A lone phenylalanine sits among valines, alanines and glycines on a helix of the target, a cellulose-binding protein from Streptomyces. Charged residues flank this nonpolar stretch.

Target sequence: MSADTYRSYTPSERRQRARAVFGGVRQAVADAETKRYEKTIDRIDAAAEERGARELASMRRQLDTSRDAVAAAKTALRTADRSGRDAAKRSLRTAEDSLRRTERAARKLGL

Starting minibinder, 88 residues: MERVRFIDRELKKAEELDLPEYIRAYQIILAALKYNPSRFGRYKPLIRAFLDRYDDVDDDDDDDRIIRSIRRFLRRFLRYLEERERAA

All structures and outcomes here are computed rather than measured, so real binding may differ. Each mutant is made from, and compared with, the best design so far, called the incumbent. Residues belong to the binder unless marked as the target's.

## Mutant 1

Q: What does D18L/Y26R/L30I/I66R do to the starting design?

A: It is predicted to be deleterious. In the incumbent, Y26 rests on target V21 and F22, L30 on target V25, and I66 on target R15 and A18. The mutant has no reliable placement, perhaps because the new arginines bring positive charge to surfaces that are nonpolar or already positive.

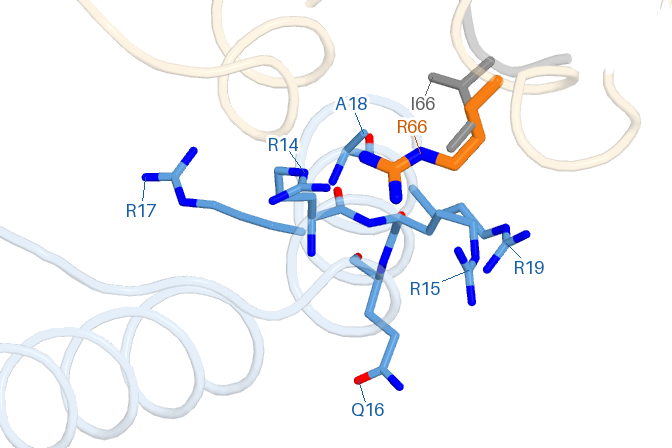
I66R overlaid on the incumbent's pose, with the old side chain gray, the new one orange, and target residues including R15, A18 and R19 blue. In every panel, a dashed line is a polar contact in that particular model; the text counts only contacts that most of the models share.

## Mutant 2

Q: How does F6W/L19V/Y26N fare?

A: The prediction is deleterious, with no dependable binding mode. F6 normally nestles among target G24, V25, T34, E38 and I41. Tryptophan may be too bulky there, while asparagine offers target V21 and F22 less nonpolar surface than Y26 does.

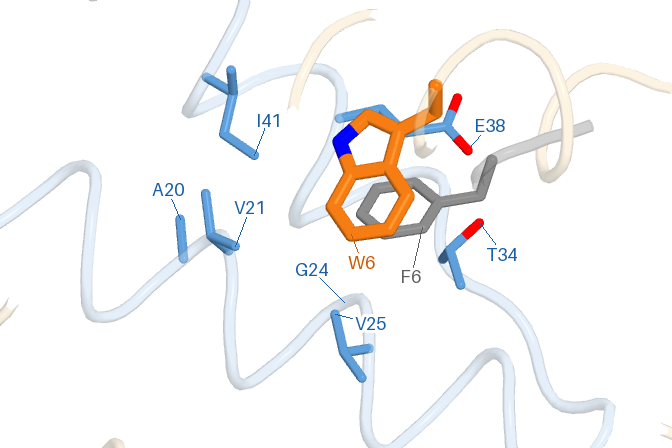
F6W among target G24, V25, T34, E38 and I41.

## Mutant 3

Q: What follows from K13V/D18T/L33T/D62Y?

A: These mutations are predicted to be deleterious. Valine cannot reproduce the salt bridges from K13 to target D42 and D45, and threonine shortens the side chain meeting target V29. Either loss might explain why the pose becomes uncertain.

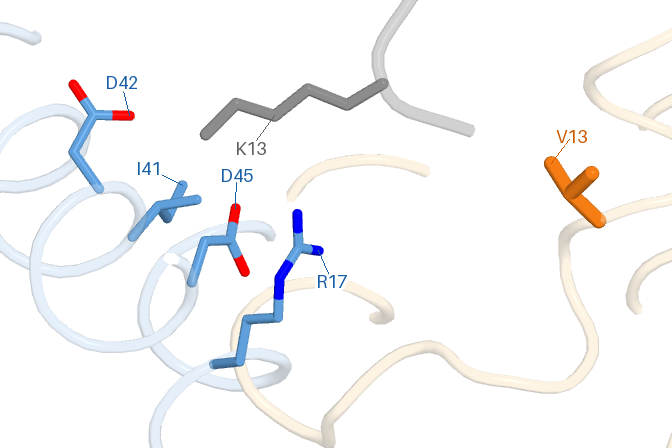
K13V overlaid on the incumbent's pose, near target R17, D42 and D45.

## Mutant 4

Q: What is the effect of M1K/F6N/Q27D/L33W?

A: A deleterious effect is predicted, and no clear pose emerges. Small, polar asparagine probably cannot replace the F6 ring against target G24 and V25, though enlarging L33 beside target V29 could also matter.

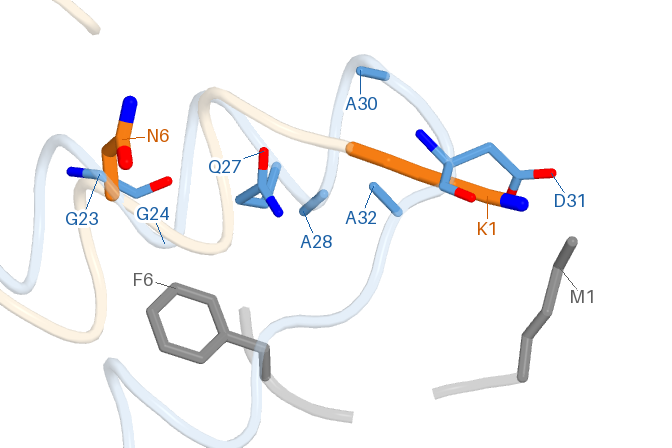
F6N/M1K overlaid on the incumbent's pose, near target G24, A28 and D31.

## Mutant 5

Q: How does E2S/E16M/L17F/Y26K compare?

A: It is predicted to be deleterious. Removing E2 should ease repulsion from target E33 and E38, yet the binder cannot be placed reliably. Putting lysine by target V21 and F22, or altering L17 against target R7, may outweigh that relief.

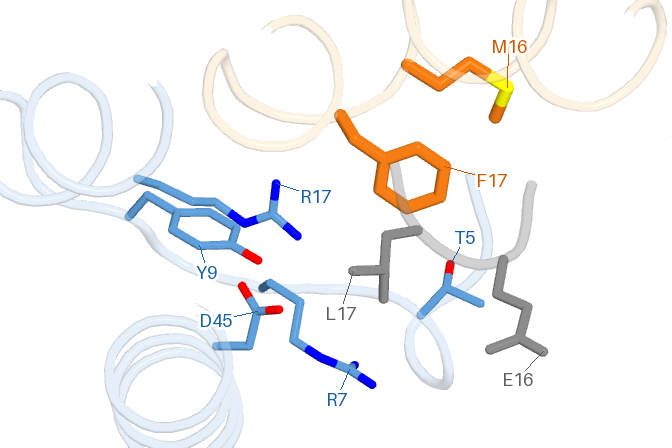
L17F/E16M overlaid on the incumbent's pose, near target T5, R7 and Y9.

## Mutant 6

Q: What happens with F6Q/E10Y/L19I?

A: The set is predicted to be deleterious, leaving the pose in doubt. E10 pairs with target R17 and leans on target I41. Tyrosine lacks its charge, and glutamine removes the F6 ring, so both ionic pairing and packing plausibly suffer.

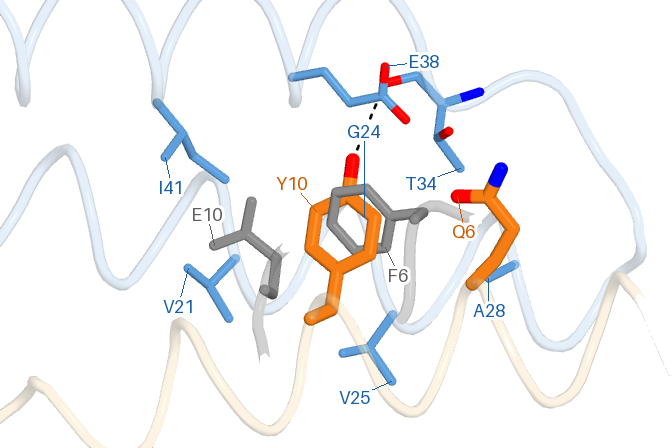
E10Y/F6Q beside target V21, V25, E38 and I41.

## Mutant 7

Q: Where does E2R/R3E/Y22D/Q27I lead?

A: To a deleterious prediction and an unresolved interface. R3 lies on target A28 and forms a salt bridge with target D31, which glutamate would be expected to repel. Y22 and Q27 have no stable target contacts to explain their part.

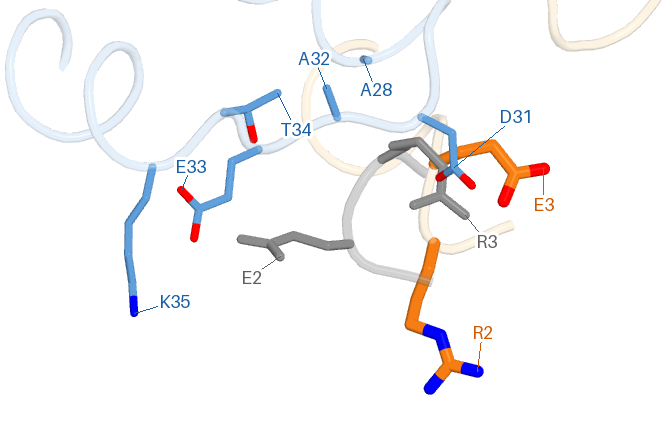
E2R/R3E near target A28, D31 and E33.

## Mutant 8

Q: What comes of R3P/L19V/I23V?

A: It is predicted to be deleterious, without a trustworthy pose. Proline gives up the salt bridge to target D31 and may disturb the first helix. L19 only grazes target Y9 and R17, and I23 has no lasting contact.

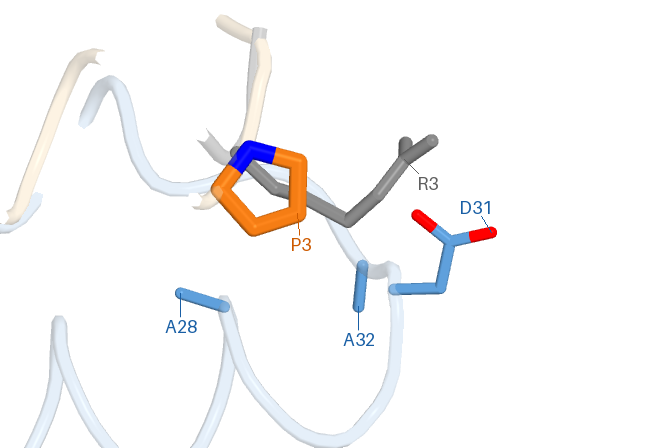
R3P near target A28, D31 and A32.

## Mutant 9

Q: How does I7M/E21M/R24V/R39L fare?

A: It is predicted to be beneficial and becomes the incumbent. None of these positions previously holds a steady contact. Now M7 meets target V25 and V29, and V24 meets target V21, while M21 and L39 remain unengaged.

The binder shifts, bringing Q27 onto target F22, and A31 and Y35 onto target V29. L30 leaves target V25, D62 leaves target R15, and R9 loses its hydrogen bond to the backbone of target E38. Shedding charges plausibly lets the second helix settle against the nonpolar stretch, but no single mutation can be credited.

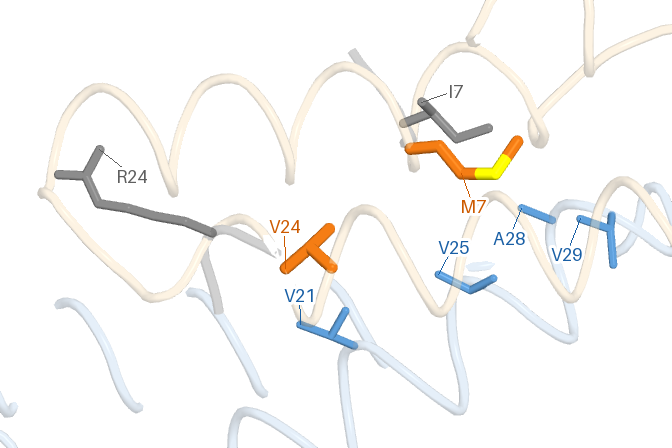
I7M/R24V beside target V21, V25, A28 and V29.

## Mutant 10

Q: What does K13H/E16H/L17F/I28L do?

A: It is predicted to be strongly deleterious, with no convincing pose. Histidine is shorter than lysine and mostly uncharged, so it likely forfeits the bridges to target D42 and D45. I28L also reshapes a side chain touching target V25.

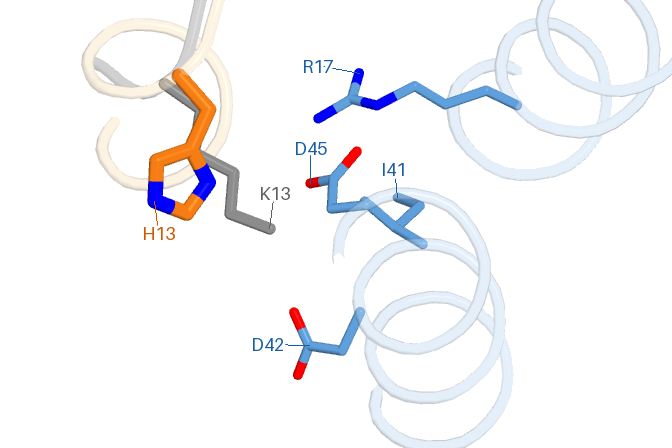
K13H near target R17, I41, D42 and D45.

## Mutant 11

Q: What about M1K/K13F/I28W/A31F?

A: The prediction is strongly deleterious, and the placement unreliable. K13 again loses the charge that pairs with target D42 and D45. Large rings may also crowd the helices where I28 meets target V25 and A31 meets target V25 and V29.

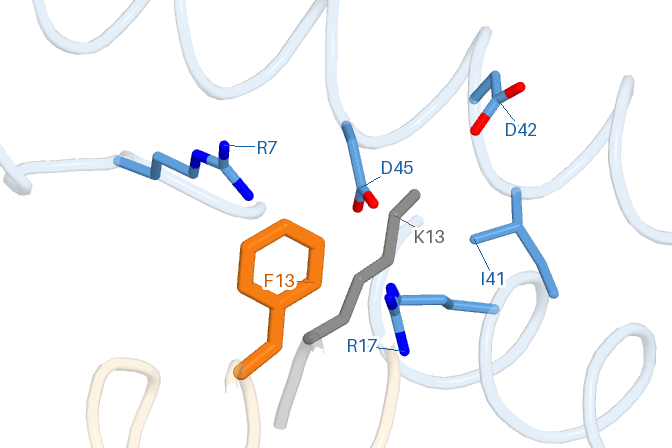
K13F near target R7, R17, D42 and D45.

## Mutant 12

Q: What results from Q27R/I28A/I29L/F73I?

A: The combination is predicted to be beneficial and is carried forward. Position 28 moves from target V25 to target F22, which R27 only brushes. Neither 29 nor 73 makes steady contact before or after.

Elsewhere, E16 and D18 gain salt bridges to target R7 and R14 respectively, and M21 reaches target Y9. E2 escapes the like charge of target E38, while M7 loosens from target V25 and V29. The small alanine may permit a closer fit, though its effect is not isolated.

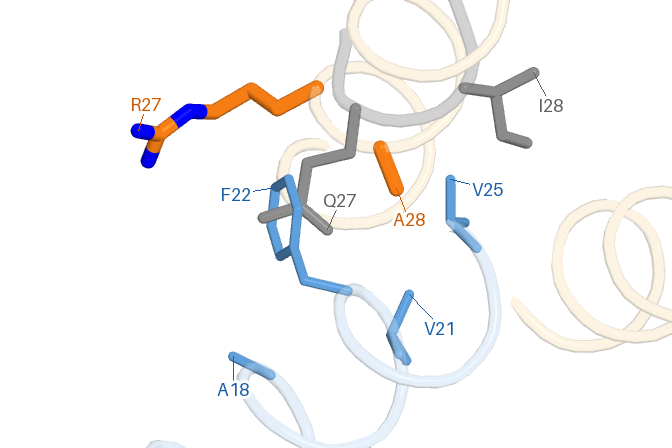
Q27R/I28A beside target A18, V21, F22 and V25.

## Mutant 13

Q: How does R3Y/F6H/M21L/V24I compare?

A: It is predicted to be strongly deleterious. All these positions supply packing: R3 on target A28, F6 around target G24 and I41, M21 on target Y9, R14 and R17, and V24 on target A18 and F22. Polar histidine is a plausible culprit, but without a credible pose the cause stays open.

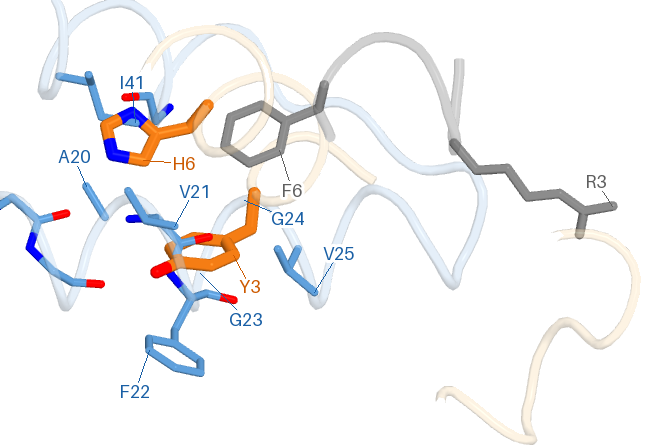
F6H/R3Y overlaid on the incumbent's pose, with target V21, G24, V25 and I41.

## Mutant 14

Q: What is the effect of M7I/Y35E/S69A?

A: A beneficial effect is predicted, making this the incumbent. Where M7 skims target V25, I7 lightly touches target V25, A28 and V29. E35 keeps tyrosine's contact with target V29, position 69 stays unengaged, and R27 now rests on target F22. These modest differences do not clearly explain the gain.

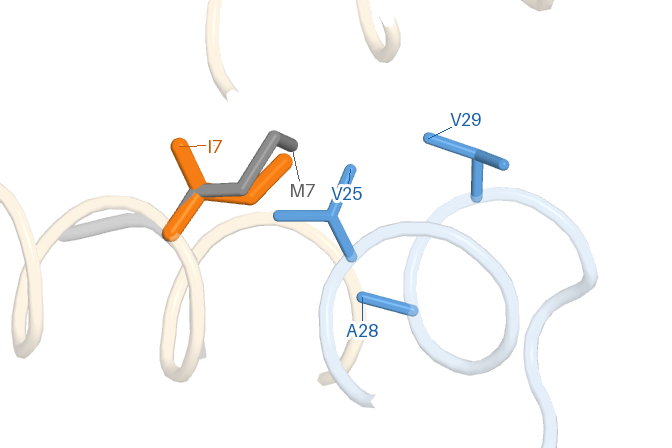
M7I beside target V25, A28 and V29.

## Mutant 15

Q: What happens with R9E/L17G/A28L/E35Q?

A: It is predicted to be strongly deleterious, with no settled pose. In the incumbent, R9 bridges to target D42 and again hydrogen-bonds to the backbone of target E38. Glutamate probably repels both acids, and leucine may not fit where A28 meets target F22.

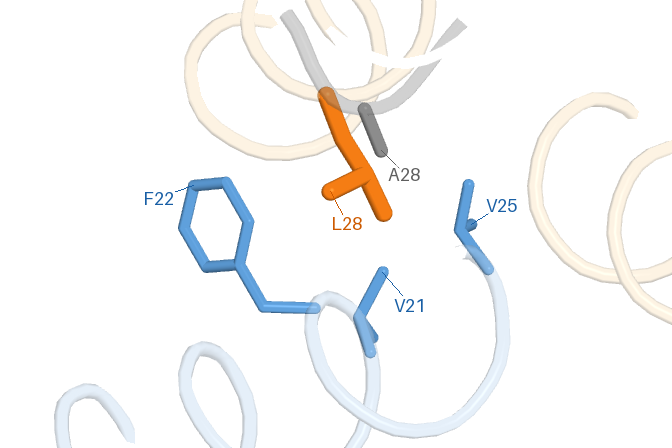
A28L beside target V21, F22 and V25.

## Mutant 16

Q: What follows from E2S/I7W/E10D/E16Y?

A: A strongly deleterious result is predicted, and the interface becomes uncertain. Aspartate keeps the charge of E10 but may fall short of target R17 and I41. Tryptophan could also overfill the space beside target V25, A28 and V29.

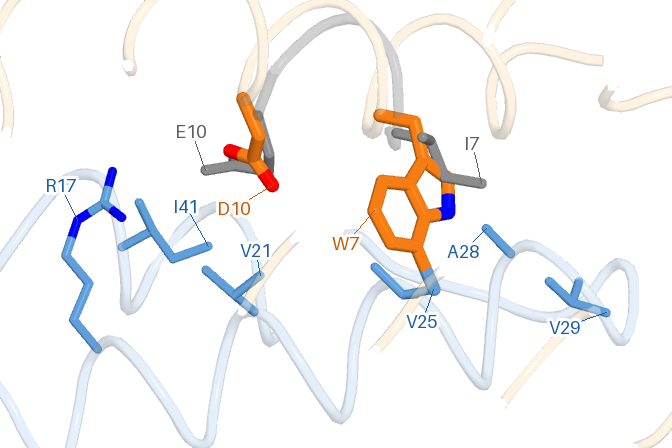
E10D/I7W near target R17, V25, V29 and I41.

## The resulting design

Mutant 14 is the overall best, predicted to be far better than the start, with a confidently modelled interface. It carries I7M's reversal and the net mutations E21M/R24V/Q27R/I28A/I29L/Y35E/R39L/S69A/F73I.

Final sequence: MERVRFIDRELKKAEELDLPMYIVAYRALLAALKENPSLFGRYKPLIRAFLDRYDDVDDDDDDDRIIRAIRRILRRFLRYLEERERAA

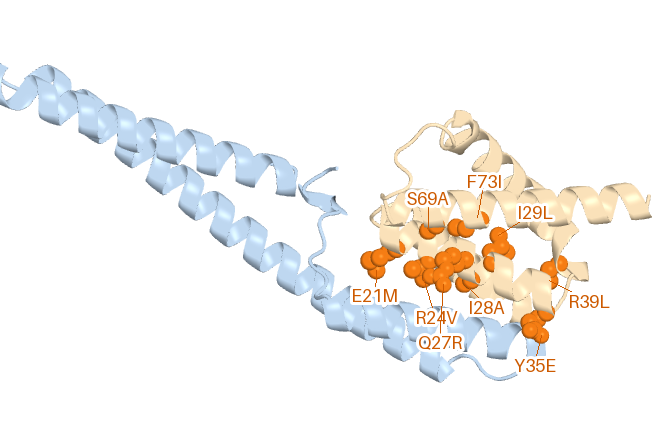
The final complex, with the target pale blue, the binder pale orange, and side chains that differ from the start as orange spheres.

## What this target wants

On the binder's first helix, the predictions favor phenylalanine at 6, seated among target G24, V25, A28 and I41. Long, complementary charges accompany it: R5 for target E38, R9 for target D42, K13 for target D42 and D45, and E10 for target R17. In the following loop, D18 pairs with target R14.

On the second helix, they favor methionine at 21 against target Y9, and compact nonpolar side chains along the hydrophobic stretch: V24 on target A18, and A28 and A31 on target F22. R27 and E35, though charged, add packing on target F22 and V29 respectively.

Because the mutations come in groups, individual warnings are inferences. The predictions argue against replacing F6, removing or reversing the charges at 9, 10 and 13, shortening E10, and adding bulk at 28 or 31.